Mutational analysis of a minibinder against a GCN5-related N-acetyltransferase

The target is a GCN5-related N-acetyltransferase from Eubacteriales.

Target sequence: MNIKLVHTISVEDYNDLRSGVGWETLENEQAQRGIENTYYLVAAIKDERTIGLTRVISDGGYIALIADVIVNPDYQGQGIGKMLVEDALTFIETHLGKDELMVMVNLMAAKGKEKFYEKCGLRVRPNNEAGAGMCLYFNKK

Starting binder sequence: GEEIERRLEKLKEEVSSSDINFEEAEKLFFEFMDLQAEFNQQIGGRDPELKAKFKELKKAFHKKMLIILKREQKQ

Predicted starting complex, target first:
């Protein structure tokens, strides 16, 4: 019982998690807007520290994006990422997929994490039915 | 609409209480998320005023839950 799931995060902790895995920190107001407009957020607390995060971005319709799957490097390898992703998937199924409504769940896996997400039930792209994911950055430092 | 709006106002009052703890706030948060799902399914974007009220209350939940977390960590 040493991990507590909560549904908010401070901008400071969010950027600390990002920098801890080598990602750029975000401007405070941009990070705050993202946190406040996230459809569903779950963070992991251990030893009174925020050690992990994920976010579900959606408009409440049929599409959900799982983003910002981050676990503090000192706490990796302990199943925390799986716990966070499975919590998000359960939430999506029960709230967006209520009454057997179809929901498409997307994410962009970090390089080398494809098998992790396959074990959570997602399918890698490209495949026989779908093309690759696509991304673009504006103003990346 | 009117029933969903009444339930939303009740949640707004409950989350505003200064003495709720983390467990009470989490329970109210999931009640809010359930109500938002009902709103999305029954009304969606056809009531922009009510949609804005959901958005404002969600922001208030995030702020309140963060205050409660910090309070419990500062003992």
């Amino acid at each position: 019982m040493n991990i507590k799931l909560v549904h908010t995060i401070s901008v400071e902790d969010y950027n600390d998690l990002r920098s801890g895995v080598g990602w750029e920190t975000l401007e405070n107001e941009q990070a705050q807007r993202g946190i406040e407009n996230t459809y569903y957020l779950v963070a992991a607390i251990k030893d009174e520290r925020t050690i992990g995060l994920t976010r579900v971005i959606s408009d409440g319709g049929y599409i959900a994006l799982i983003a910002d799957v981050i676990v503090n490097p000192d706490y990796q390898g302990q199943g925390i990422g799986k716990m966070l992703v499975e919590d998000a998937l359960t939430f999506i199924e029960t709230h967006l997929g209520k009454d057997e409504l179809m929901v498409m769940v997307n994410l962009m896996a970090a390089k080398g994490k494809e098998k992790f997400y396959e074990k959570c039930g997602l399918r890698v792209r490209p495949n026989n039915e779908a093309g690759a994911g696509m991304c673009l950055y504006f103003n990346k430092k | 609409g009117e029933e969903i709006e009444r339930r939303l106002e009740k949640l707004k009052e409950e989350v505003s209480s200064s003495d709720i703890n983390f467990e009470e706030a989490e329970k109210l948060f999931f009640e809010f998320m359930d109500l938002q799902a009902e709103f999305n399914q029954q009304i969606g974007g056809r009531d922009p005023e009510l949609k804005a009220k959901f958005k404002e209350l969600k922001k208030a939940f995030h702020k309140k839950m963060l205050i409660i977390l910090k309070r419990e960590q500062k003992q």

All structures and effects described here are computational predictions for the binding interface, not measurements.

Step 1. Leu66→Ala is expected to weaken the complex. Leu66, in binder helix 3, rests against target loop residues Thr8 and Ser10, whereas alanine only grazes Thr8. Binder Lys59 also loses contact with target Glu36, and binder His62 loses its backbone hydrogen bond to Thr8. The larger side chain probably helps seat the helix. The starting design remains the baseline.

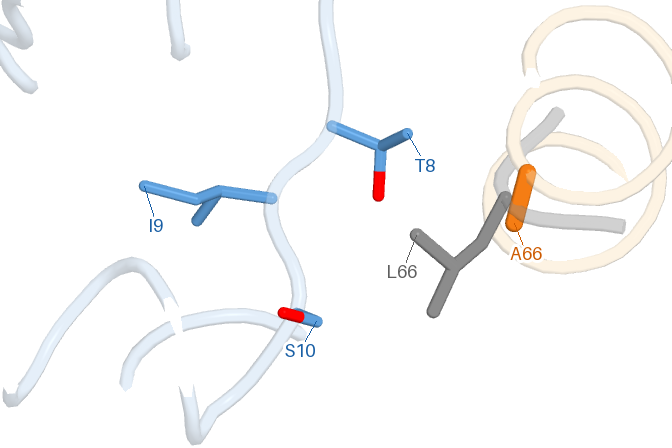
Leu66→Ala beside target Thr8, Ile9 and Ser10, with the old side chain in gray, the new one in orange and target residues in blue. Dashes in these pictures mark polar contacts in a single prediction; the text counts only contacts that most of the models share.

Step 2. Phe30→Ser/Asn40→Val probably leaves the binder holding the target much less tightly. Phe30, in helix 2, lies against target His7, Tyr40 and Phe91, while serine makes no lasting contact. Val40 firms up a marginal contact with target Gly60. Removing a ring from an aromatic cluster is the likelier cause, although the mutations are not separated. Neither is kept.

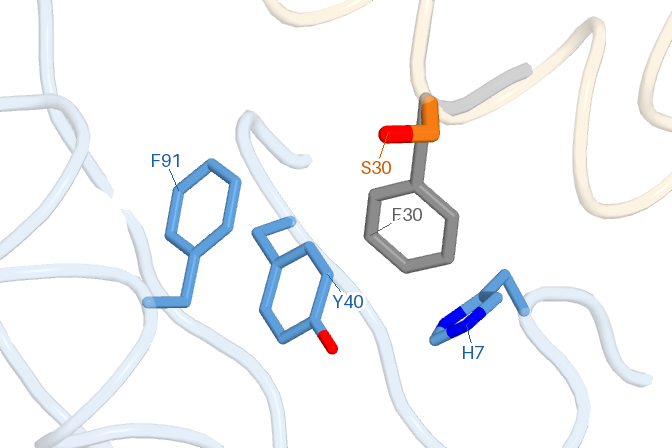
Phe30→Ser with target His7, Tyr40 and Phe91.

Step 3. With Lys59→Arg in place, the target is predicted to be engaged about as well as by the baseline. Both side chains are long and positively charged, and both lie against target Glu36 from helix 3. The exchange adds no new interaction and is not retained.

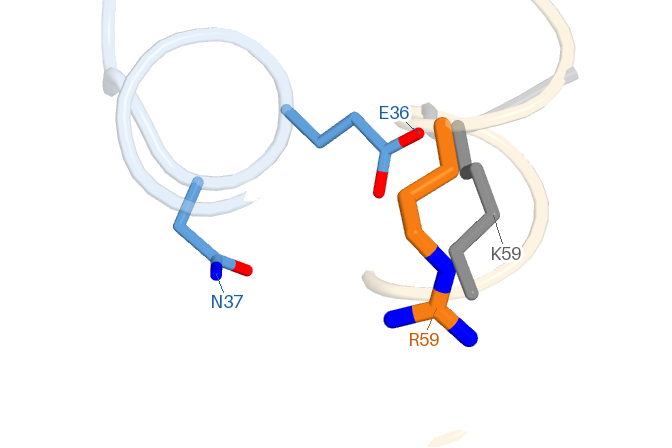
Lys59→Arg with target Glu36 and Asn37.

Step 4. For His62→Gln/Met65→Arg, predicted affinity falls far below the baseline. In helix 3, His62 makes a backbone hydrogen bond to target Thr8, and Met65 sits against target His7 and Thr8. The variant cannot be placed reliably on the target, so its contacts are unknown. Losing a ring or putting a charge in a close-fitting nonpolar position could each be responsible. The pair is discarded.

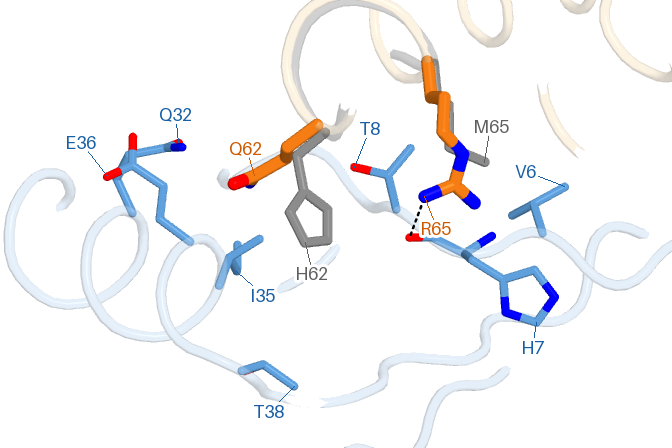
His62→Gln/Met65→Arg near target His7, Thr8, Glu36 and Thr38.

Step 5. Versus the baseline, the Lys59→Arg/His62→Tyr variant is probably the stronger binder. Tyr62 keeps the backbone bond to target Thr8, reaches target Glu36 and Leu41, and hydrogen-bonds to the backbone of target Thr38. Arg59 adds a hydrogen bond to target Asn37. Elsewhere, binder Lys70 gains a salt bridge with target Asp13, while binder Lys58 loses contacts with target Thr38 and Tyr39, and binder Glu72 its salt bridge with target Lys4. Since Arg59 alone is neutral in step 3, the gain likely comes from tyrosine, alone or in concert with arginine. This variant becomes the baseline.

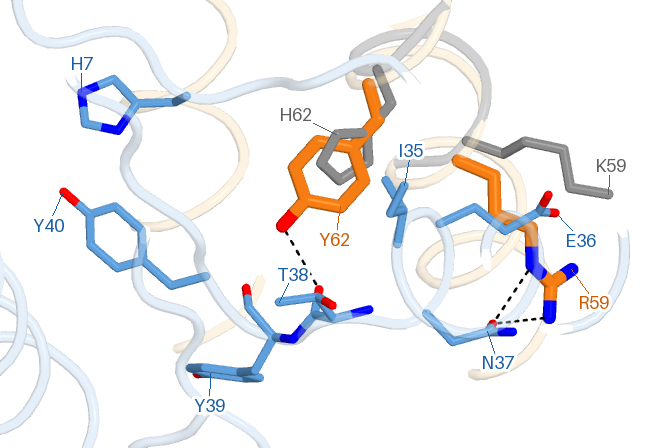
Lys59→Arg/His62→Tyr with target His7, Glu36, Asn37 and Thr38.

Step 6. Predicted affinity with Ala37→Arg is essentially unaltered. Ala37, in helix 2, only brushes target His95. Arginine lies along His95 and target Lys98, but brings like charges together. Binder Met33 gains contacts with His95, while binder Asp34 loses its hydrogen bond to that residue. Gains and penalties appear to cancel, and the baseline stands.

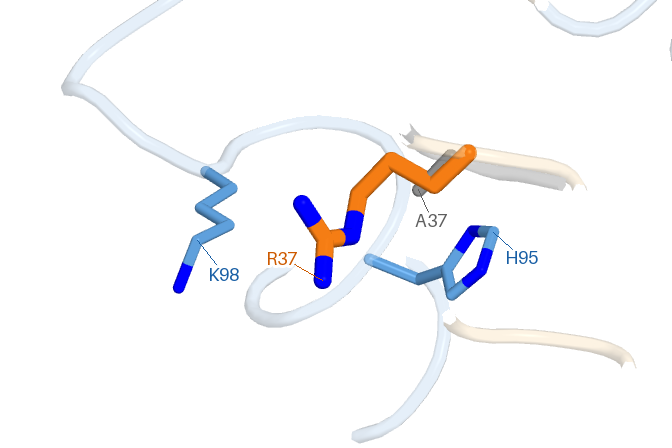
Ala37→Arg with target His95 and Lys98.

Step 7. Phe22→Met/Met33→Phe is expected to leave the complex about as stable as before. In helix 2, Met22 retains only a faint touch of the contact that Phe22 makes with target Lys4 and Val6. Phe33 extends the Met33 contacts with target Tyr39 and Phe91 to Tyr40 and His95, but binder Asp34 again loses its bond to His95. The mutations may offset each other or each matter little. Neither is carried forward.

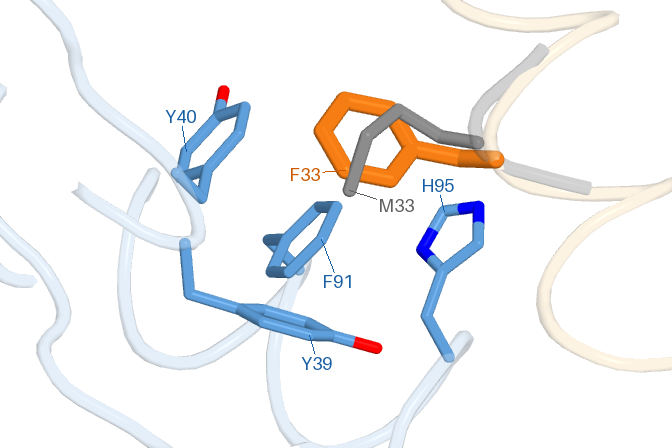
Met33→Phe with target Tyr39, Tyr40, Phe91 and His95.

Step 8. Tyr62→Leu/Gln73→Asn probably leaves the binder attached far more weakly. Leu62 keeps the backbone bond to target Thr8 and the contact with target Glu36, but loses target Leu41 and has no hydroxyl to offer the target Thr38 backbone. Binder Lys58 bonds there instead, and the salt bridge from binder Lys70 to target Asp13 disappears. Asn73, in helix 3, touches target Glu48 as glutamine does, which points to position 62 without isolating it. The baseline is unchanged.

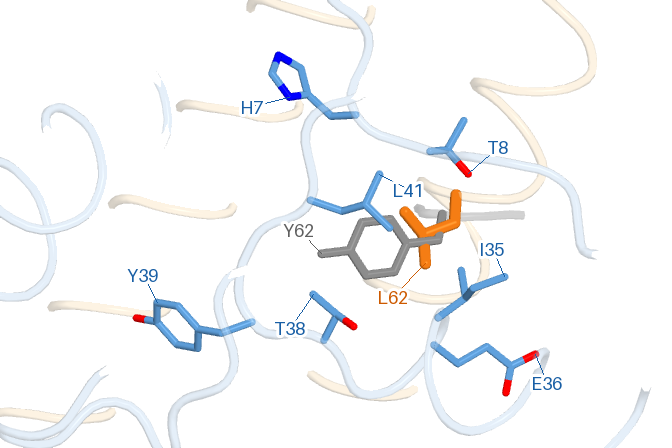
Tyr62→Leu with target Thr8, Glu36, Thr38 and Leu41.

Step 9. With Glu26→Asn, modelled engagement of the target roughly matches the baseline. Glu26, in helix 2, only skims target Leu5, Val6 and His7, and asparagine skims His7 alone. Binder Tyr62 loses contact with target Leu41 at no evident cost. The charge at position 26 seems to contribute little here, and glutamate stays.

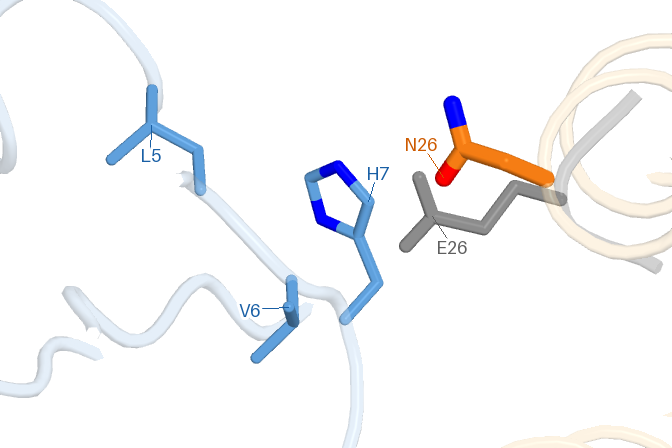
Glu26→Asn with target Leu5, Val6 and His7.

Step 10. Leu69→Thr lowers the predicted affinity relative to the baseline. Leu69, in helix 3, fits against Val6 on a target strand, whereas the shorter, more polar threonine makes only glancing contacts with target Val6, Thr8 and Ile45. Binder Gln73 also leaves target Glu48. A restored salt bridge from binder Glu72 to target Lys4 apparently cannot offset the poorer hydrophobic fit. Leucine is retained.

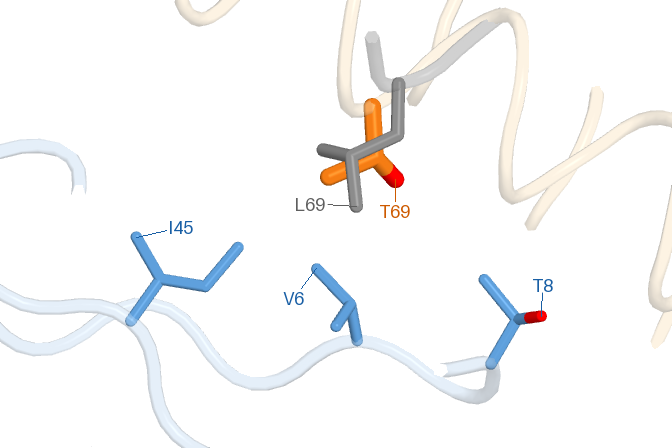
Leu69→Thr with target Val6, Thr8 and Ile45.

Step 11. The Arg59→Ser/Tyr62→Val variant is likely a weaker binder than the baseline. Ser59 hydrogen-bonds to target Glu36 but no longer to target Asn37. Val62 keeps only the backbone bond to target Thr8. Binder Lys58 returns to target Thr38 and Tyr39, and binder Lys63 forms a salt bridge with Glu36, yet these seem not to replace what the larger side chains provide. Both mutations are dropped.

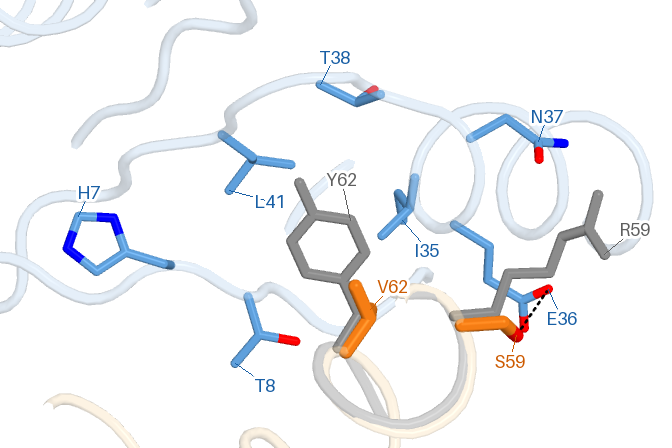
Arg59→Ser/Tyr62→Val with target Thr8, Glu36, Asn37 and Thr38.

Step 12. Computed affinity with Glu38→Asp/Lys63→Arg is improved. Both mutations preserve charge and turn a marginal contact into a salt bridge: Asp38, in helix 2, pairs with target Lys98, and Arg63, in helix 3, with target Glu36. Binder Gln36 also settles against target Tyr39. Better placement of the charged groups plausibly explains the gain, although neither mutation can be credited individually. The pair joins the baseline.

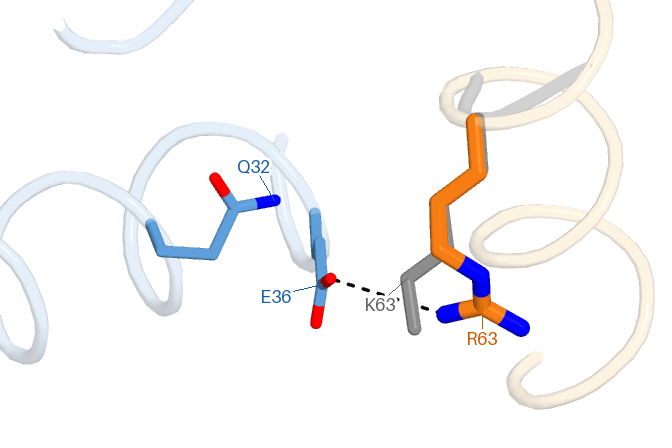
Lys63→Arg with target Gln32 and Glu36.

Step 13. Phe22→Leu is expected to strengthen the complex. Leucine makes lighter contact than phenylalanine with target Lys4 and Val6, and a hydrogen bond that binder Glu26 makes to target His7 in the baseline is lost. The contacts therefore do not explain the improvement. Leu22 is carried into the baseline.

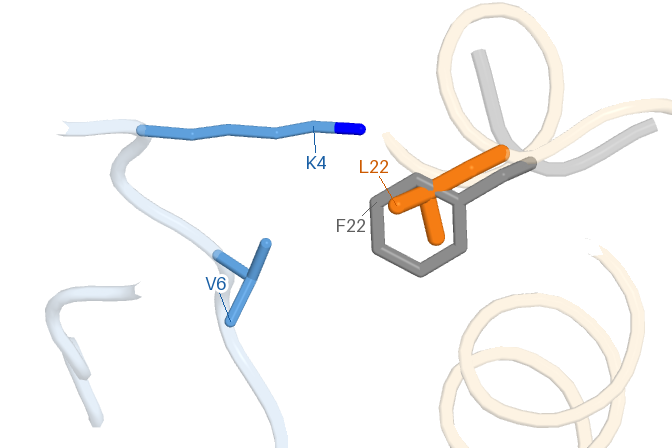
Phe22→Leu with target Lys4 and Val6.

Step 14. Tyr62→Phe/Lys70→Ser probably loosens the binder's hold on the target. Phe62 preserves the contacts that tyrosine now makes with target His7, Thr8 and Glu36 but, lacking the hydroxyl, loses the bond to the target Thr38 backbone. Ser70, in helix 3, gives up the salt bridge with target Asp13, and binder Gln36 loses a hydrogen bond to target Tyr39. Any of these polar losses could account for the decline. The baseline is kept.

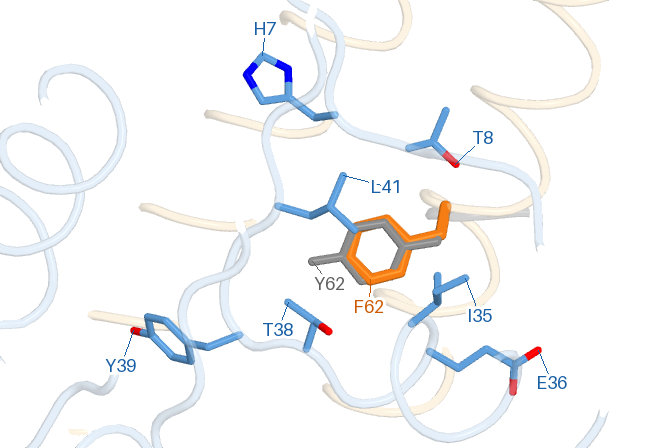
Tyr62→Phe with target His7, Thr8, Glu36 and Thr38.

Step 15. With Ala37→Gln in place, the target is predicted to be held about as well as by the baseline. Glutamine reaches target His95 and Lys98 and hydrogen-bonds to the His95 backbone, without the charge repulsion of step 6. However, binder Phe29 loses contact with target Tyr40, and binder Gln36 its bond to target Tyr39. A longer side chain here again seems to trade one contact for another, so alanine stays.

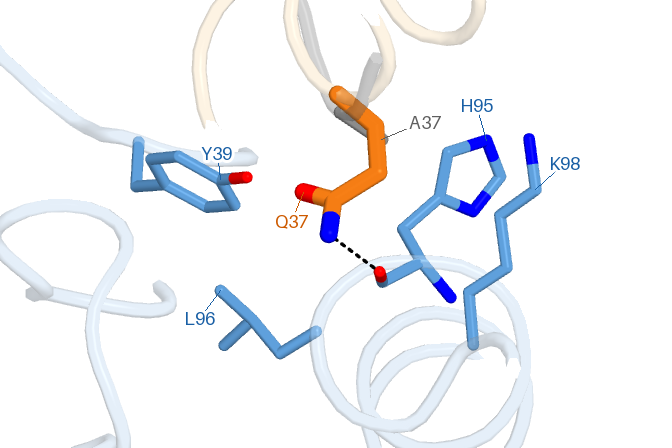
Ala37→Gln with target Tyr39, His95 and Lys98.

Step 16. For Leu69→Met/Glu72→Tyr, predicted affinity is lower than the baseline's. Met69 keeps the contact with target Val6 and adds target Thr8. Tyr72, in helix 3, finds no stable partner, whereas glutamate lies loosely near target Lys4. The contacts give no clear explanation, though methionine's flexibility or the lost negative charge might contribute. Neither mutation is adopted.

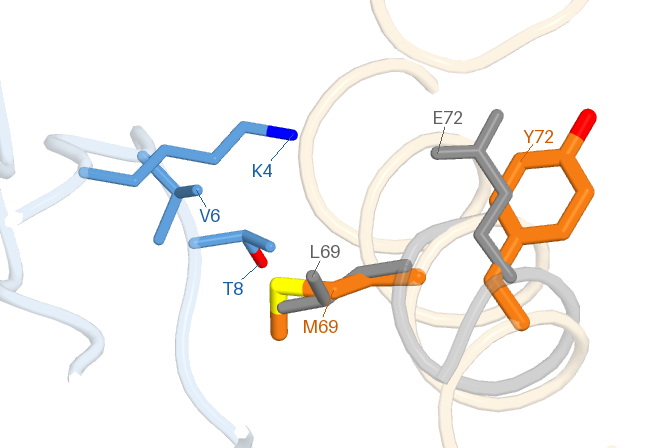
Leu69→Met/Glu72→Tyr with target Lys4, Val6 and Thr8.

Step 17. Versus the baseline, the Asp34→Asn/Arg59→Tyr variant is probably a much weaker binder. Asn34, in helix 2, still hydrogen-bonds to target His95, and Tyr59 still touches target Glu36 and bonds to target Asn37. Binder Gln36 loses its bond to target Tyr39, but that also happens harmlessly in step 15. The cause may instead be electrostatic, since both mutations remove a charge, including the positive one beside Glu36. The baseline stands.

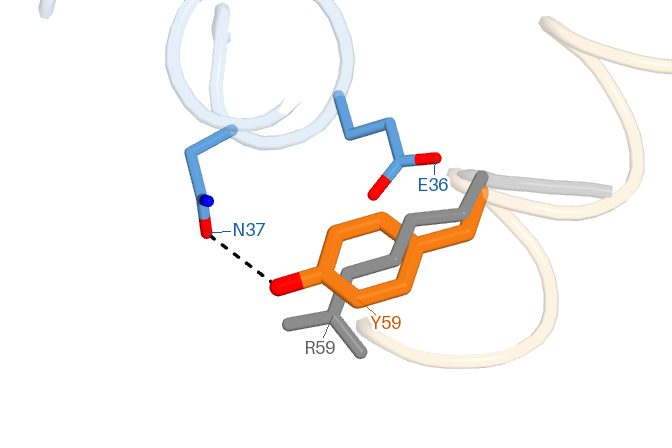
Arg59→Tyr with target Glu36 and Asn37.

The best design overall is the baseline from step 13, carrying Phe22→Leu/Glu38→Asp/Lys59→Arg/His62→Tyr/Lys63→Arg. It is predicted to bind far better than the starting design, and its interface is modelled with confidence.

Final binder sequence: GEEIERRLEKLKEEVSSSDINLEEAEKLFFEFMDLQADFNQQIGGRDPELKAKFKELKRAFYRKMLIILKREQKQ

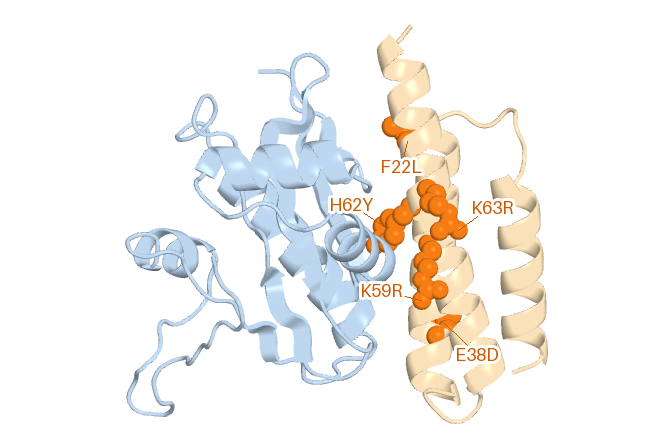
The final complex, with the target in pale blue, the binder in pale orange and side chains that differ from the start as orange spheres.

The predictions favor a binder that lays aromatic and hydrophobic side chains across this target from helices 2 and 3. Binder Phe29, Phe30 and Met33 together cover target His7, Tyr39, Tyr40 and Phe91, while binder Met65, Leu66 and Leu69 follow the target from Val6 to Ser10. At position 62, the preferred residue is tyrosine, whose ring meets target His7 and Glu36 and whose hydroxyl can reach the target Thr38 backbone. Leucine is favored over phenylalanine at position 22, for reasons that remain unclear.

Around this core, the predictions favor complementary charges: binder Arg59 and Arg63 near target Glu36, binder Asp38 against target Lys98, and binder Lys70 against target Asp13. Binder Asp34 adds a hydrogen bond to target His95. Positions 26 and 37 tolerate the polar substitutions tried but gain nothing from them.

The clearest changes to avoid are shrinking Leu66 and replacing Leu69 with a small polar residue. Paired mutations also argue, less directly, against losing Phe30 or Tyr62, placing a charge at position 65, or removing the charges at positions 34, 59 and 70. Additional contact alone does not reliably improve predicted binding.